Biochemist: The site on this bacterioferritin from Planctomycetota mixes leucines, prolines and aromatic rings with charged side chains. How does a nanobody cover the greasy parts while accommodating the charges?

The target sequence is: MATSRNIDVLNQLLMLQRYSLPTYVEGVSPWSRAGDERAAATLAQMVAAQKAMAARIAELIIERDGRIAKGGFPMEFTDLNMLSLEYLVRESIELQRPVIAEIEGCIERLRGDAEARHLAEELLGQEKGHLENLEETTKVLV

The starting nanobody, numbered sequentially rather than by an antibody scheme, is: EVQLVESGGGVVQPGGSLRLSCVASRIESIGWLMAWYRQTPGNQRDWLATINWDGVENYADSVKGRFTVSRDNAKNTVYLQMNSLRPEDTALYYCRDFGYFYWGQGTLVTVSS

Computed backbone of the complex, before any changes:
Amino acid sequence: MATSRNIDVLNQLLMLQRYSLPTYVEGVSPWSRAGDERAAATLAQMVAAQKAMAARIAELIIERDGRIAKGGFPMEFTDLNMLSLEYLVRESIELQRPVIAEIEGCIERLRGDAEARHLAEELLGQEKGHLENLEETTKVLV
Amino acid sequence: EVQLVESGGGVVQPGGSLRLSCVASRIESIGWLMAWYRQTPGNQRDWLATINWDGVENYADSVKGRFTVSRDNAKNTVYLQMNSLRPEDTALYYCRDFGYFYWGQGTLVTVSS
Repeated sequence: MATSRNIDVLNQLLMLQRYSLPTYVEGVSPWSRAGDERAAATLAQMVAAQKAMAARIAELIIERDGRIAKGGFPMEFTDLNMLSLEYLVRESIELQRPVIAEIEGCIERLRGDAEARHLAEELLGQEKGHLENLEETTKVLV
Repeated sequence: EVQLVESGGGVVQPGGSLRLSCVASRIESIGWLMAWYRQTPGNQRDWLATINWDGVENYADSVKGRFTVSRDNAKNTVYLQMNSLRPEDTALYYCRDFGYFYWGQGTLVTVSS
């Protein structure tokens, strides 16, 4: 019972990492606009960290004999090709606060599994760092 | 094409209540994480609440205790019950589907005498 509930919590954390906005945009179209190098680097760093964390969470689910939950991006996600990197940074900031709150709730729910709780606490720190980096990027866009 | 449609906004007096709905069209189910935001002119959208696939709720401090998020997966709908409304709750309210990054069109809530 606690183990099954913990698998559901781990899958929630996995979804937050696998299906982030920066990860979706990176997979659909490269970010290549003059003057946007800082924003592109920030989003690329976020994607790389989220993919690495997703792999670690998935390994833990498998070690617990859990099933990886289904998720995905639609193949025909419209209008992303018209988005500026500035807009994507601002959207990612708006998304990050509920993501952080969700991770905090997940940590509380991972009682009885110190390894999973420790991973979730590391993830919380990572995602708070992403928010700080995104916010620093917007200071240049005055 | 996937759409989120917010409804239930209107004009209400301070202390009143409203229930907002967000219906996902043209998909089999709403996503694994749904959120409510609100926005006033000239400002960024403020996050209010989330509800995940298991029905676990999270709230921003500004609305905790007054607002309640819920979901009805059979109807592909997420709700926001707003109680004890104040003039500062006047805003355009949006829902968002984190699984597919969709915004709805918004529904206007006006709290005034």

Structural biologist: It begins with CDR1 and CDR2 against the target's helix bearing Gln12 and Met15, framework against the helix bearing Glu94 and Pro98, and CDR3 reaching Leu95 and the Pro74 loop. All structures and outcomes here are a model's predictions, plausible but untested by experiment. Each variant is compared with the template, the best design so far.

Biochemist: What does valine 56 to isoleucine do in CDR2?

Structural biologist: Predicted binding is much weaker. Val56 only grazes the target's Arg109, and with isoleucine the model cannot place the nanobody reliably. So marginal a contact does not explain the loss.

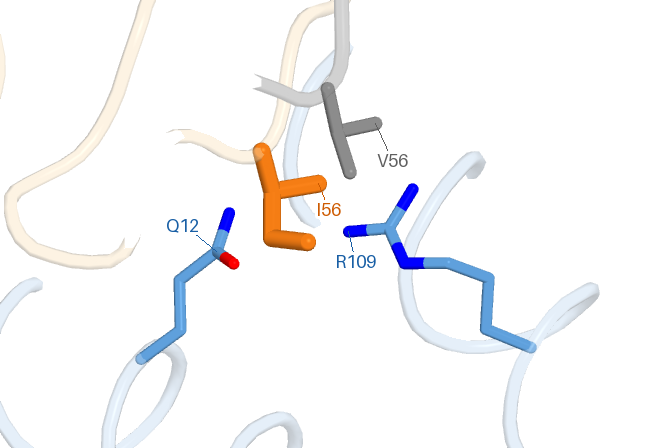
Valine 56 to isoleucine near the target's Gln12 and Arg109, with the old side chain gray, the new one orange and target residues blue. Throughout, dashed lines are the polar contacts of just the one model drawn; the text follows the consensus of the predictions, so the two can differ.

Biochemist: And glycine 99 to valine, in CDR3?

Structural biologist: Predicted affinity rises, and this becomes the template. Gly99 has no steady contact, whereas valine rests on the target's Pro74, plausibly a useful nonpolar pairing. Elsewhere, the binder's Asn58 gains the target's Ala101, and its Phe101 leaves the target's Phe77.

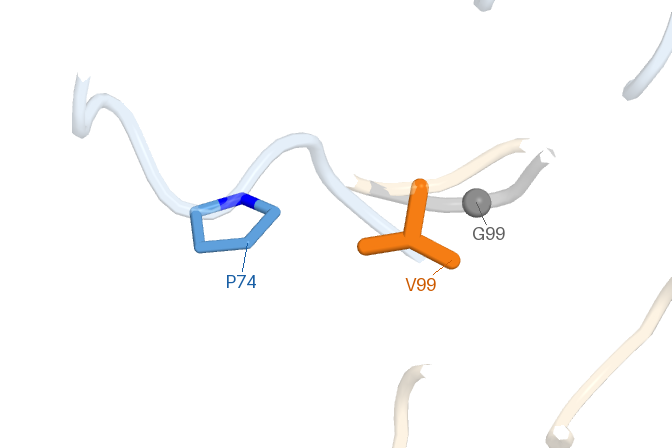
Glycine 99 to valine beside the target's Pro74.

Biochemist: What about aspartate 54 to serine, asparagine 58 to aspartate and valine 99 to threonine together?

Structural biologist: The variant underperforms badly in silico, with no trustworthy binding geometry. In the template, Asn58 hydrogen-bonds to the target's Glu102, which an aspartate might repel. Threonine also puts a hydroxyl where valine meets the target's Pro74. The blame cannot be divided among the replacements.

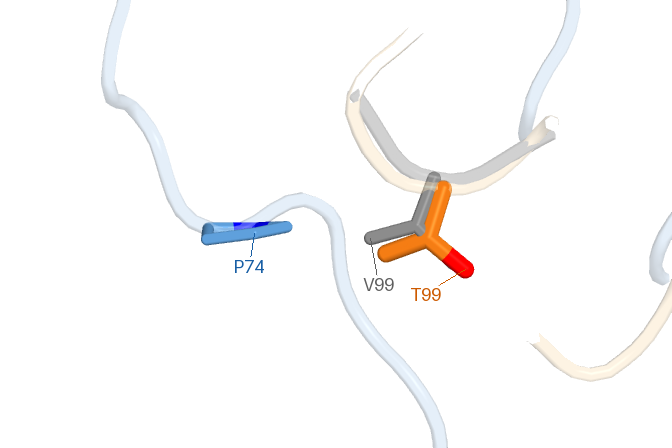
Valine 99 to threonine by the target's Pro74, overlaid on the template's pose.

Biochemist: How does isoleucine 30 to leucine fare in CDR1?

Structural biologist: Predicted affinity falls, so isoleucine stays. Neither side chain touches the target consistently, and the contacts offer no explanation.

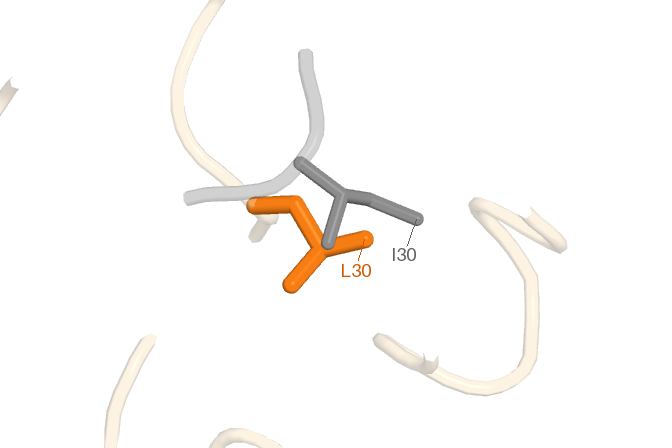
Isoleucine 30 to leucine, with no target residue near enough to draw.

Biochemist: Take asparagine 58 to leucine, phenylalanine 101 to leucine and tyrosine 102 to methionine.

Structural biologist: Predicted binding is far weaker, and the docking becomes uncertain. The template's Phe101 nestles among the target's Ser20, Leu21, Tyr24 and Leu95, a space leucine may underfill. But Leu58 also cannot hydrogen-bond to the target's Glu102, and methionine replaces a ring lying against the target's Thr78, so the cause is unresolved.

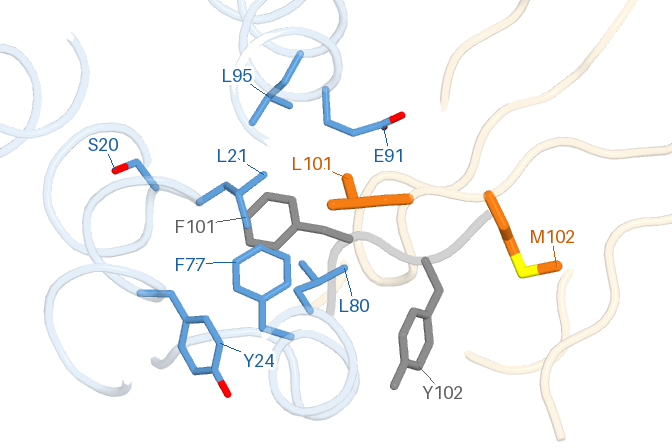
Phenylalanine 101 to leucine and tyrosine 102 to methionine, near the target's Leu21, Tyr24, Phe77 and Leu95.

Biochemist: What comes of leucine 33 to phenylalanine, in CDR1?

Structural biologist: It outperforms the template in silico and replaces it. Leucine touches the target's Glu102; phenylalanine keeps that contact and reaches Leu16 too. The longer, flat side chain probably covers more nonpolar surface between the helices, although the binder's Phe101 loses touch with the target's Ser20.

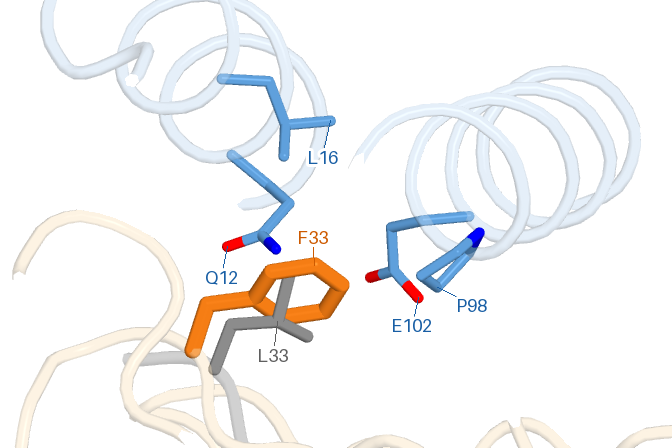
Leucine 33 to phenylalanine among the target's Gln12, Leu16, Pro98 and Glu102.

Biochemist: Suppose we combine glutamate 28 to aspartate, aspartate 54 to asparagine and valine 99 to glycine.

Structural biologist: Predicted binding is stronger, and all three carry forward. Asp54 sits near the target's Asp8, like charge against like, while neutral asparagine hydrogen-bonds to it. That is an appealing explanation, though not isolated. The binder's Trp53 also gains the target's Met15. Position 28 makes no steady contact either way, and position 99 now only brushes the target's loop around Phe73 with either residue, so valine seems dispensable here.

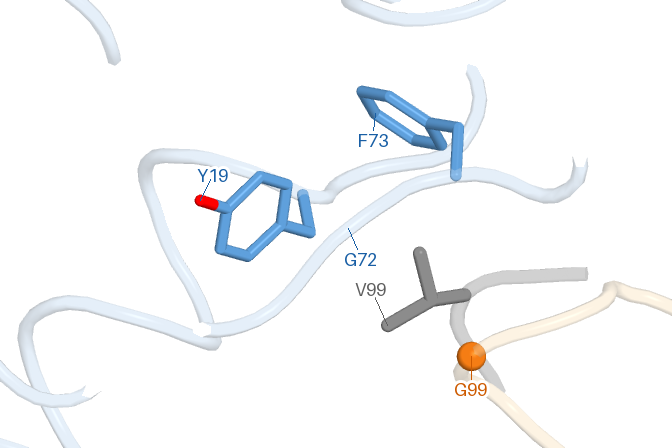
Valine 99 to glycine near the target's Tyr19, Gly72 and Phe73.

Biochemist: And tyrosine 100 to glycine, in CDR3?

Structural biologist: Predicted affinity falls sharply, and no dependable complex emerges. Tyr100 lies against the target's Pro74, and aromatic faces pair well with proline rings. Glycine removes that surface and may also loosen CDR3.

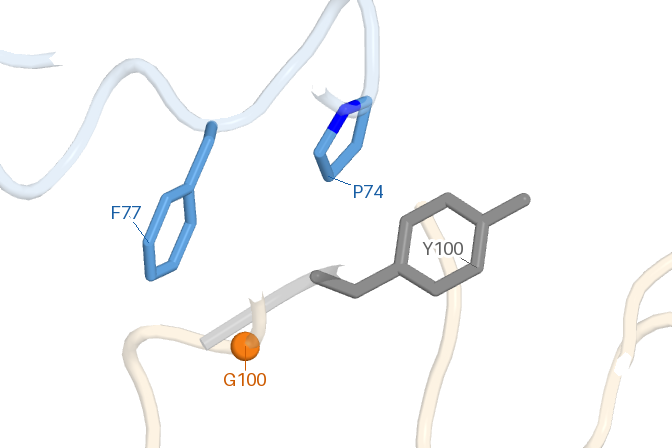
Tyrosine 100 to glycine near the target's Pro74 and Phe77, superimposed on the template's pose.

Biochemist: What happens with tryptophan 32 to phenylalanine, asparagine 52 to serine and phenylalanine 98 to leucine?

Structural biologist: In silico, this underperforms by a wide margin and has no settled orientation. In the template, Trp32 covers the target's Gln12, Met15 and Leu16, Asn52 meets Gln12, and Phe98 meets Leu95 and Pro98. Every replacement is smaller, so together they may leave gaps against both helices.

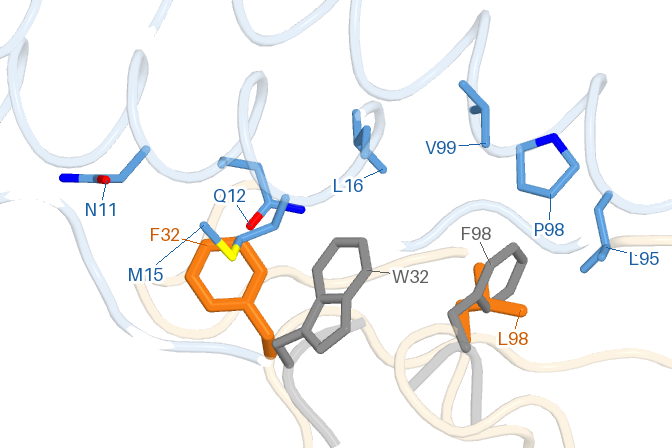
Tryptophan 32 to phenylalanine and phenylalanine 98 to leucine, with the target's Met15, Leu16, Leu95 and Pro98.

Biochemist: Consider tryptophan 53 to tyrosine, valine 56 to arginine and glycine 99 to serine.

Structural biologist: Predicted binding is much weaker. Tyr53 keeps the target's Met15 and adds Ala69, but loses tryptophan's contact with Asp8 and hydrogen bond to Gln12. Arg56 forms a salt bridge with the target's Glu102 yet presses against its positive Arg109. Ser99 settles onto the target's Phe73 and Pro74, while the binder's Trp32 loses Gln12. The new contacts apparently do not offset the losses and repulsion, though no single replacement can be blamed.

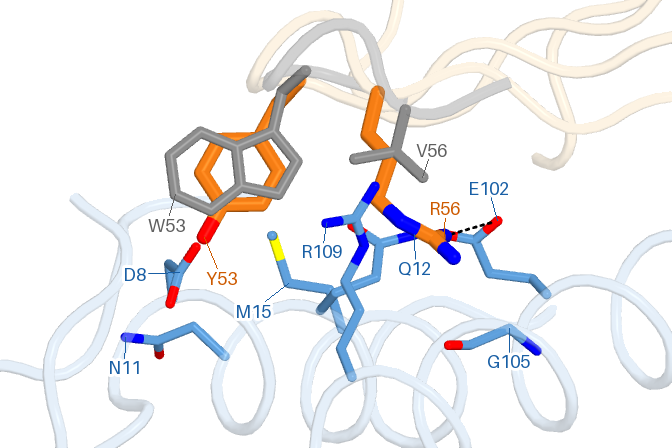
Tryptophan 53 to tyrosine and valine 56 to arginine, near the target's Asp8, Gln12, Met15, Glu102 and Arg109.

Biochemist: What about asparagine 52 to arginine alone?

Structural biologist: Predicted affinity drops steeply, leaving the nanobody's placement in doubt. Asn52 fits against the target's Gln12. Arginine could in principle pair with the target's nearby Glu102, but it may be too long for the space, and the target's Arg109 is close too.

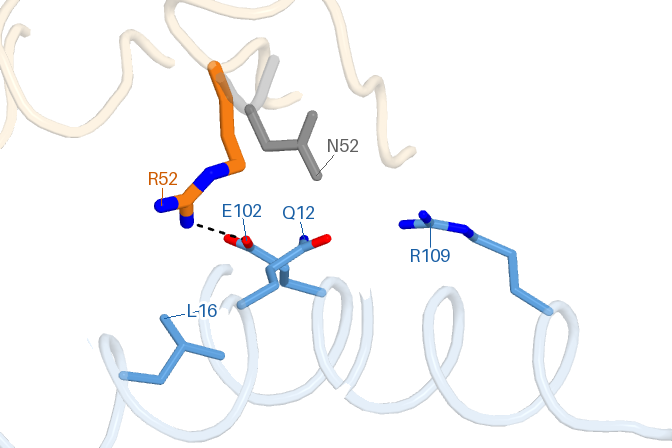
Asparagine 52 to arginine amid the target's Gln12, Leu16, Glu102 and Arg109.

Biochemist: How about tryptophan 53 to phenylalanine, asparagine 54 to valine and arginine 96 to histidine?

Structural biologist: Predicted affinity rises, making this the template. Phe53 lies across the target's Asp8, Gln12 and Met15, without tryptophan's hydrogen bond to Gln12. Val54 touches the target's Asp8 instead of hydrogen-bonding to it. His96, in CDR3, keeps the target's Leu95 but gives up the salt bridge to Glu91. Exposed polar bonds compete with water, so a snug fit may be worth more here, but the credit belongs to the set.

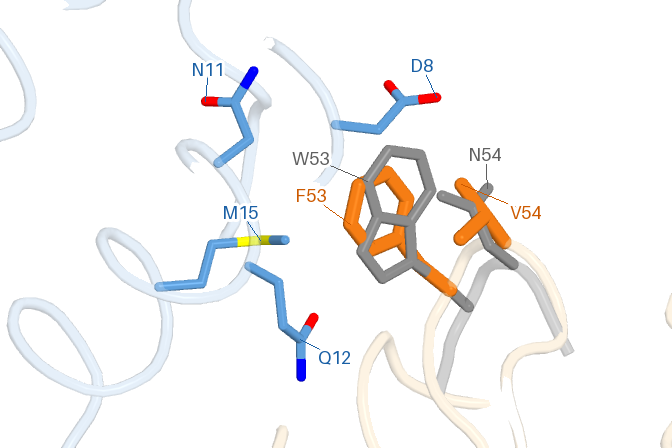
Tryptophan 53 to phenylalanine and asparagine 54 to valine, against the target's Asp8, Asn11, Gln12 and Met15.

Biochemist: What do phenylalanine 33 to arginine, asparagine 52 to isoleucine and phenylalanine 101 to tyrosine give?

Structural biologist: Far weaker predicted binding, with no credible docking. Arginine puts charge where Phe33 meets the target's Leu16. Isoleucine cannot make Asn52's hydrogen bond, in this template, to the target's Glu102. Tyrosine adds a hydroxyl to a ring surrounded by the target's Leu21, Tyr24, Phe73 and Leu95. Any of these could be costly.

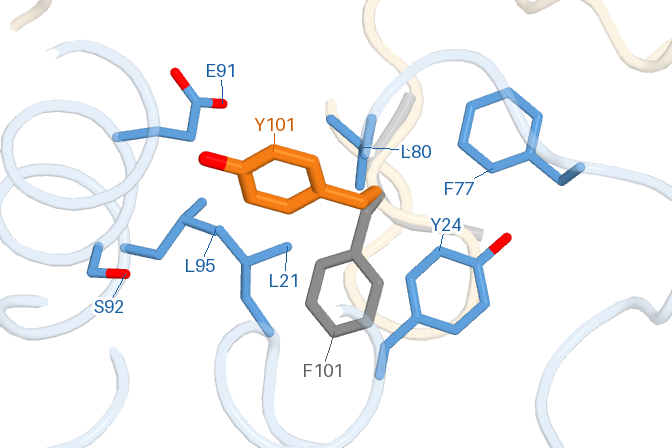
Phenylalanine 101 to tyrosine near the target's Leu21, Tyr24 and Leu95, laid onto the template's pose.

Biochemist: And phenylalanine 33 to methionine, asparagine 58 to isoleucine and phenylalanine 101 to tyrosine?

Structural biologist: This also underperforms heavily in silico, and its geometry is unreliable. Methionine replaces the rigid ring against the target's Leu16, and isoleucine cannot supply Asn58's side-chain hydrogen bond, now to the backbone of the target's Ala101. Tyr101 is shared with the previous variant, which makes it suspect without isolating it.

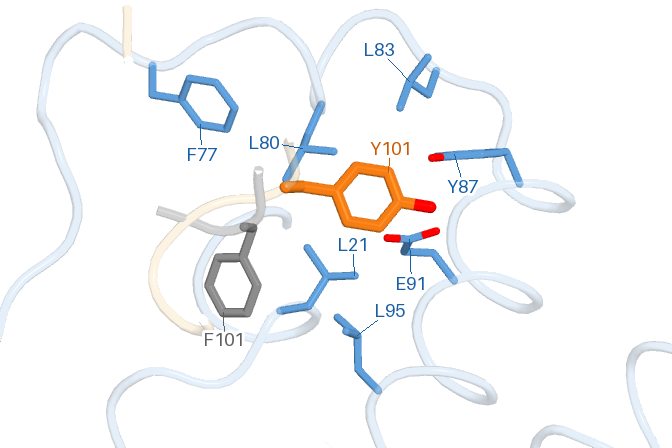
Phenylalanine 101 to tyrosine near the target's Leu21, Phe77, Leu80 and Leu95, overlaid on the template's pose.

Biochemist: What is the effect of phenylalanine 98 to alanine, in CDR3?

Structural biologist: Predicted binding is much weaker, and the model finds no convincing fit. Phe98 leans on the target's Leu95, and a methyl group probably leaves that hydrophobic surface poorly covered.

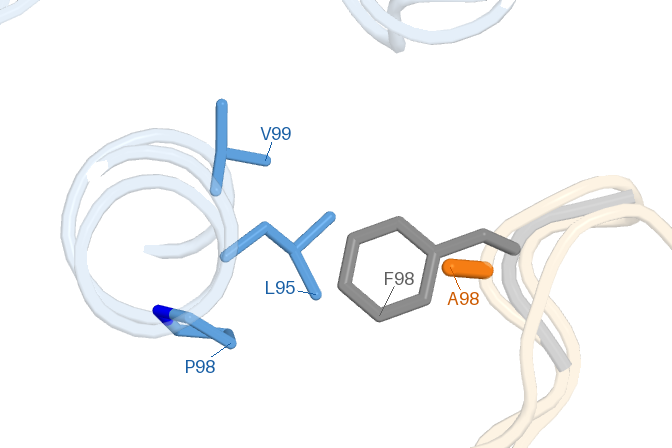
Phenylalanine 98 to alanine by the target's Leu95, Pro98 and Val99, superimposed on the template's pose.

Biochemist: Take phenylalanine 53 to tyrosine, histidine 96 to arginine and phenylalanine 101 to arginine.

Structural biologist: Predicted affinity falls a long way, and the nanobody shifts. Arg96 regains the salt bridge to the target's Glu91, and Tyr53 hydrogen-bonds to the backbone of the target's Asp8 but loses Met15. Arg101 abandons phenylalanine's hydrophobic pocket for the target's Glu76, and the binder's Trp32 loses the target's Gln12, Met15 and Leu16. The added polar bonds seem poor compensation for so much lost packing.

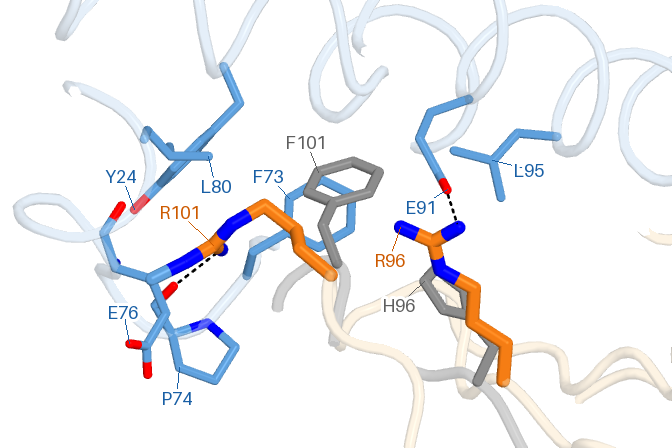
Phenylalanine 101 to arginine and histidine 96 to arginine, with the target's Tyr24, Phe73, Glu76, Glu91 and Leu95.

Biochemist: What about phenylalanine 53 to proline?

Structural biologist: It underperforms severely in silico, with no well-defined complex. Proline is unlikely to span the target's Asp8, Gln12 and Met15 as the aromatic ring does, and it may distort CDR2.

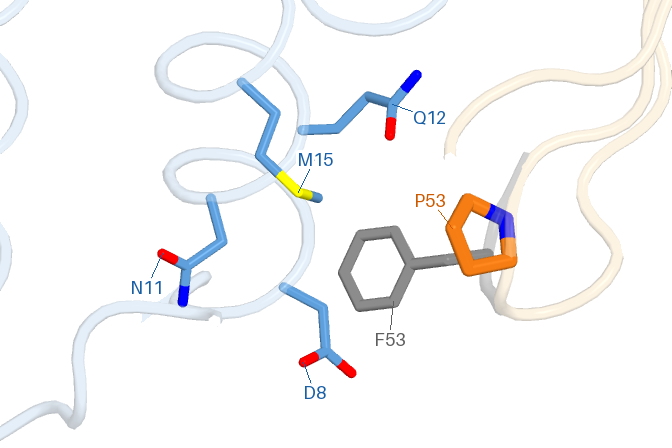
Phenylalanine 53 to proline near the target's Asp8, Gln12 and Met15, laid onto the template's pose.

Biochemist: And phenylalanine 33 to leucine?

Structural biologist: Predicted binding is far weaker. Leucine keeps the target's Glu102 but not Leu16, and the binder's Phe53 loses the target's Met15. The binder's Asn58 moves its hydrogen bond from the target's Ala101 to Glu102. This mirrors the earlier gain and supports the inference that reaching Leu16 matters.

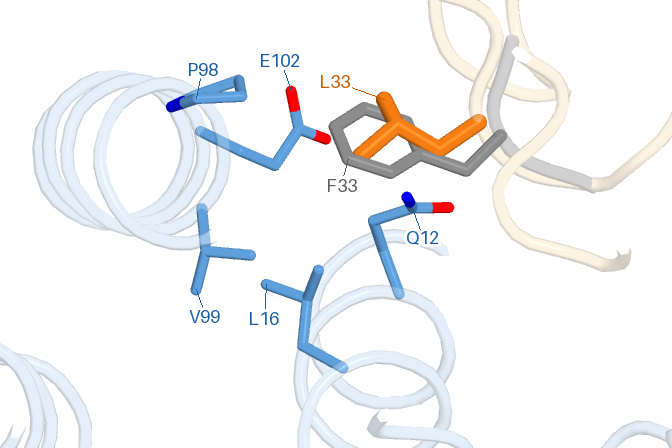
Phenylalanine 33 to leucine among the target's Gln12, Leu16, Pro98 and Glu102.

Biochemist: Which design comes out best overall?

Structural biologist: The standing template, with Asp28, Phe33, Phe53, Val54 and His96, and glycine restored at 99. Its predicted binding is far stronger than the starting nanobody's, and its interface is modelled with confidence.

Its sequence is: EVQLVESGGGVVQPGGSLRLSCVASRIDSIGWFMAWYRQTPGNQRDWLATINFVGVENYADSVKGRFTVSRDNAKNTVYLQMNSLRPEDTALYYCHDFGYFYWGQGTLVTVSS

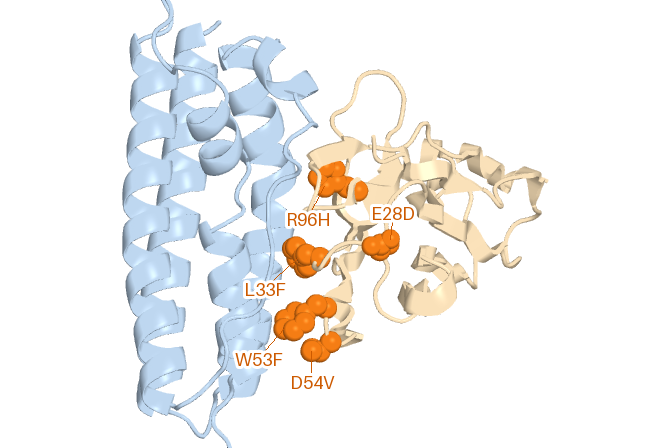
The whole final complex, with the target pale blue, the binder pale orange and side chains that differ from the start as orange spheres.

Biochemist: So what does this target want from a binder?

Structural biologist: The predictions favor aromatic cover for its nonpolar patches. Single replacements support the binder's Phe33 at the target's Leu16, Phe98 at Leu95, Tyr100 at Pro74, and Phe53 across Asp8, Gln12 and Met15. Trp32 over the target's Met15 and Leu16, and Phe101 in the pocket by Leu21 and Tyr24, also look important, though they change only in combinations.

Around those rings, the predictions favor compact, neutral binder residues: Asn52 and Asn58 hydrogen-bonding to the target's Glu102 and Ala101 backbone, Val54 beside Asp8, and Val56 beside Arg109. The unchanged framework contributes too, with Tyr37 and Trp47 on the target's Pro98, Arg45 pairing with Glu91 and Glu94, and Trp103 hydrogen-bonding to Glu91.

They argue against stripping away those rings, putting arginine at 52 or isoleucine at 56 and, more tentatively, placing like charges near the target's Asp8 or Arg109, or polar groups at binder position 101. An added salt bridge appears to be a poor trade when it costs hydrophobic fit.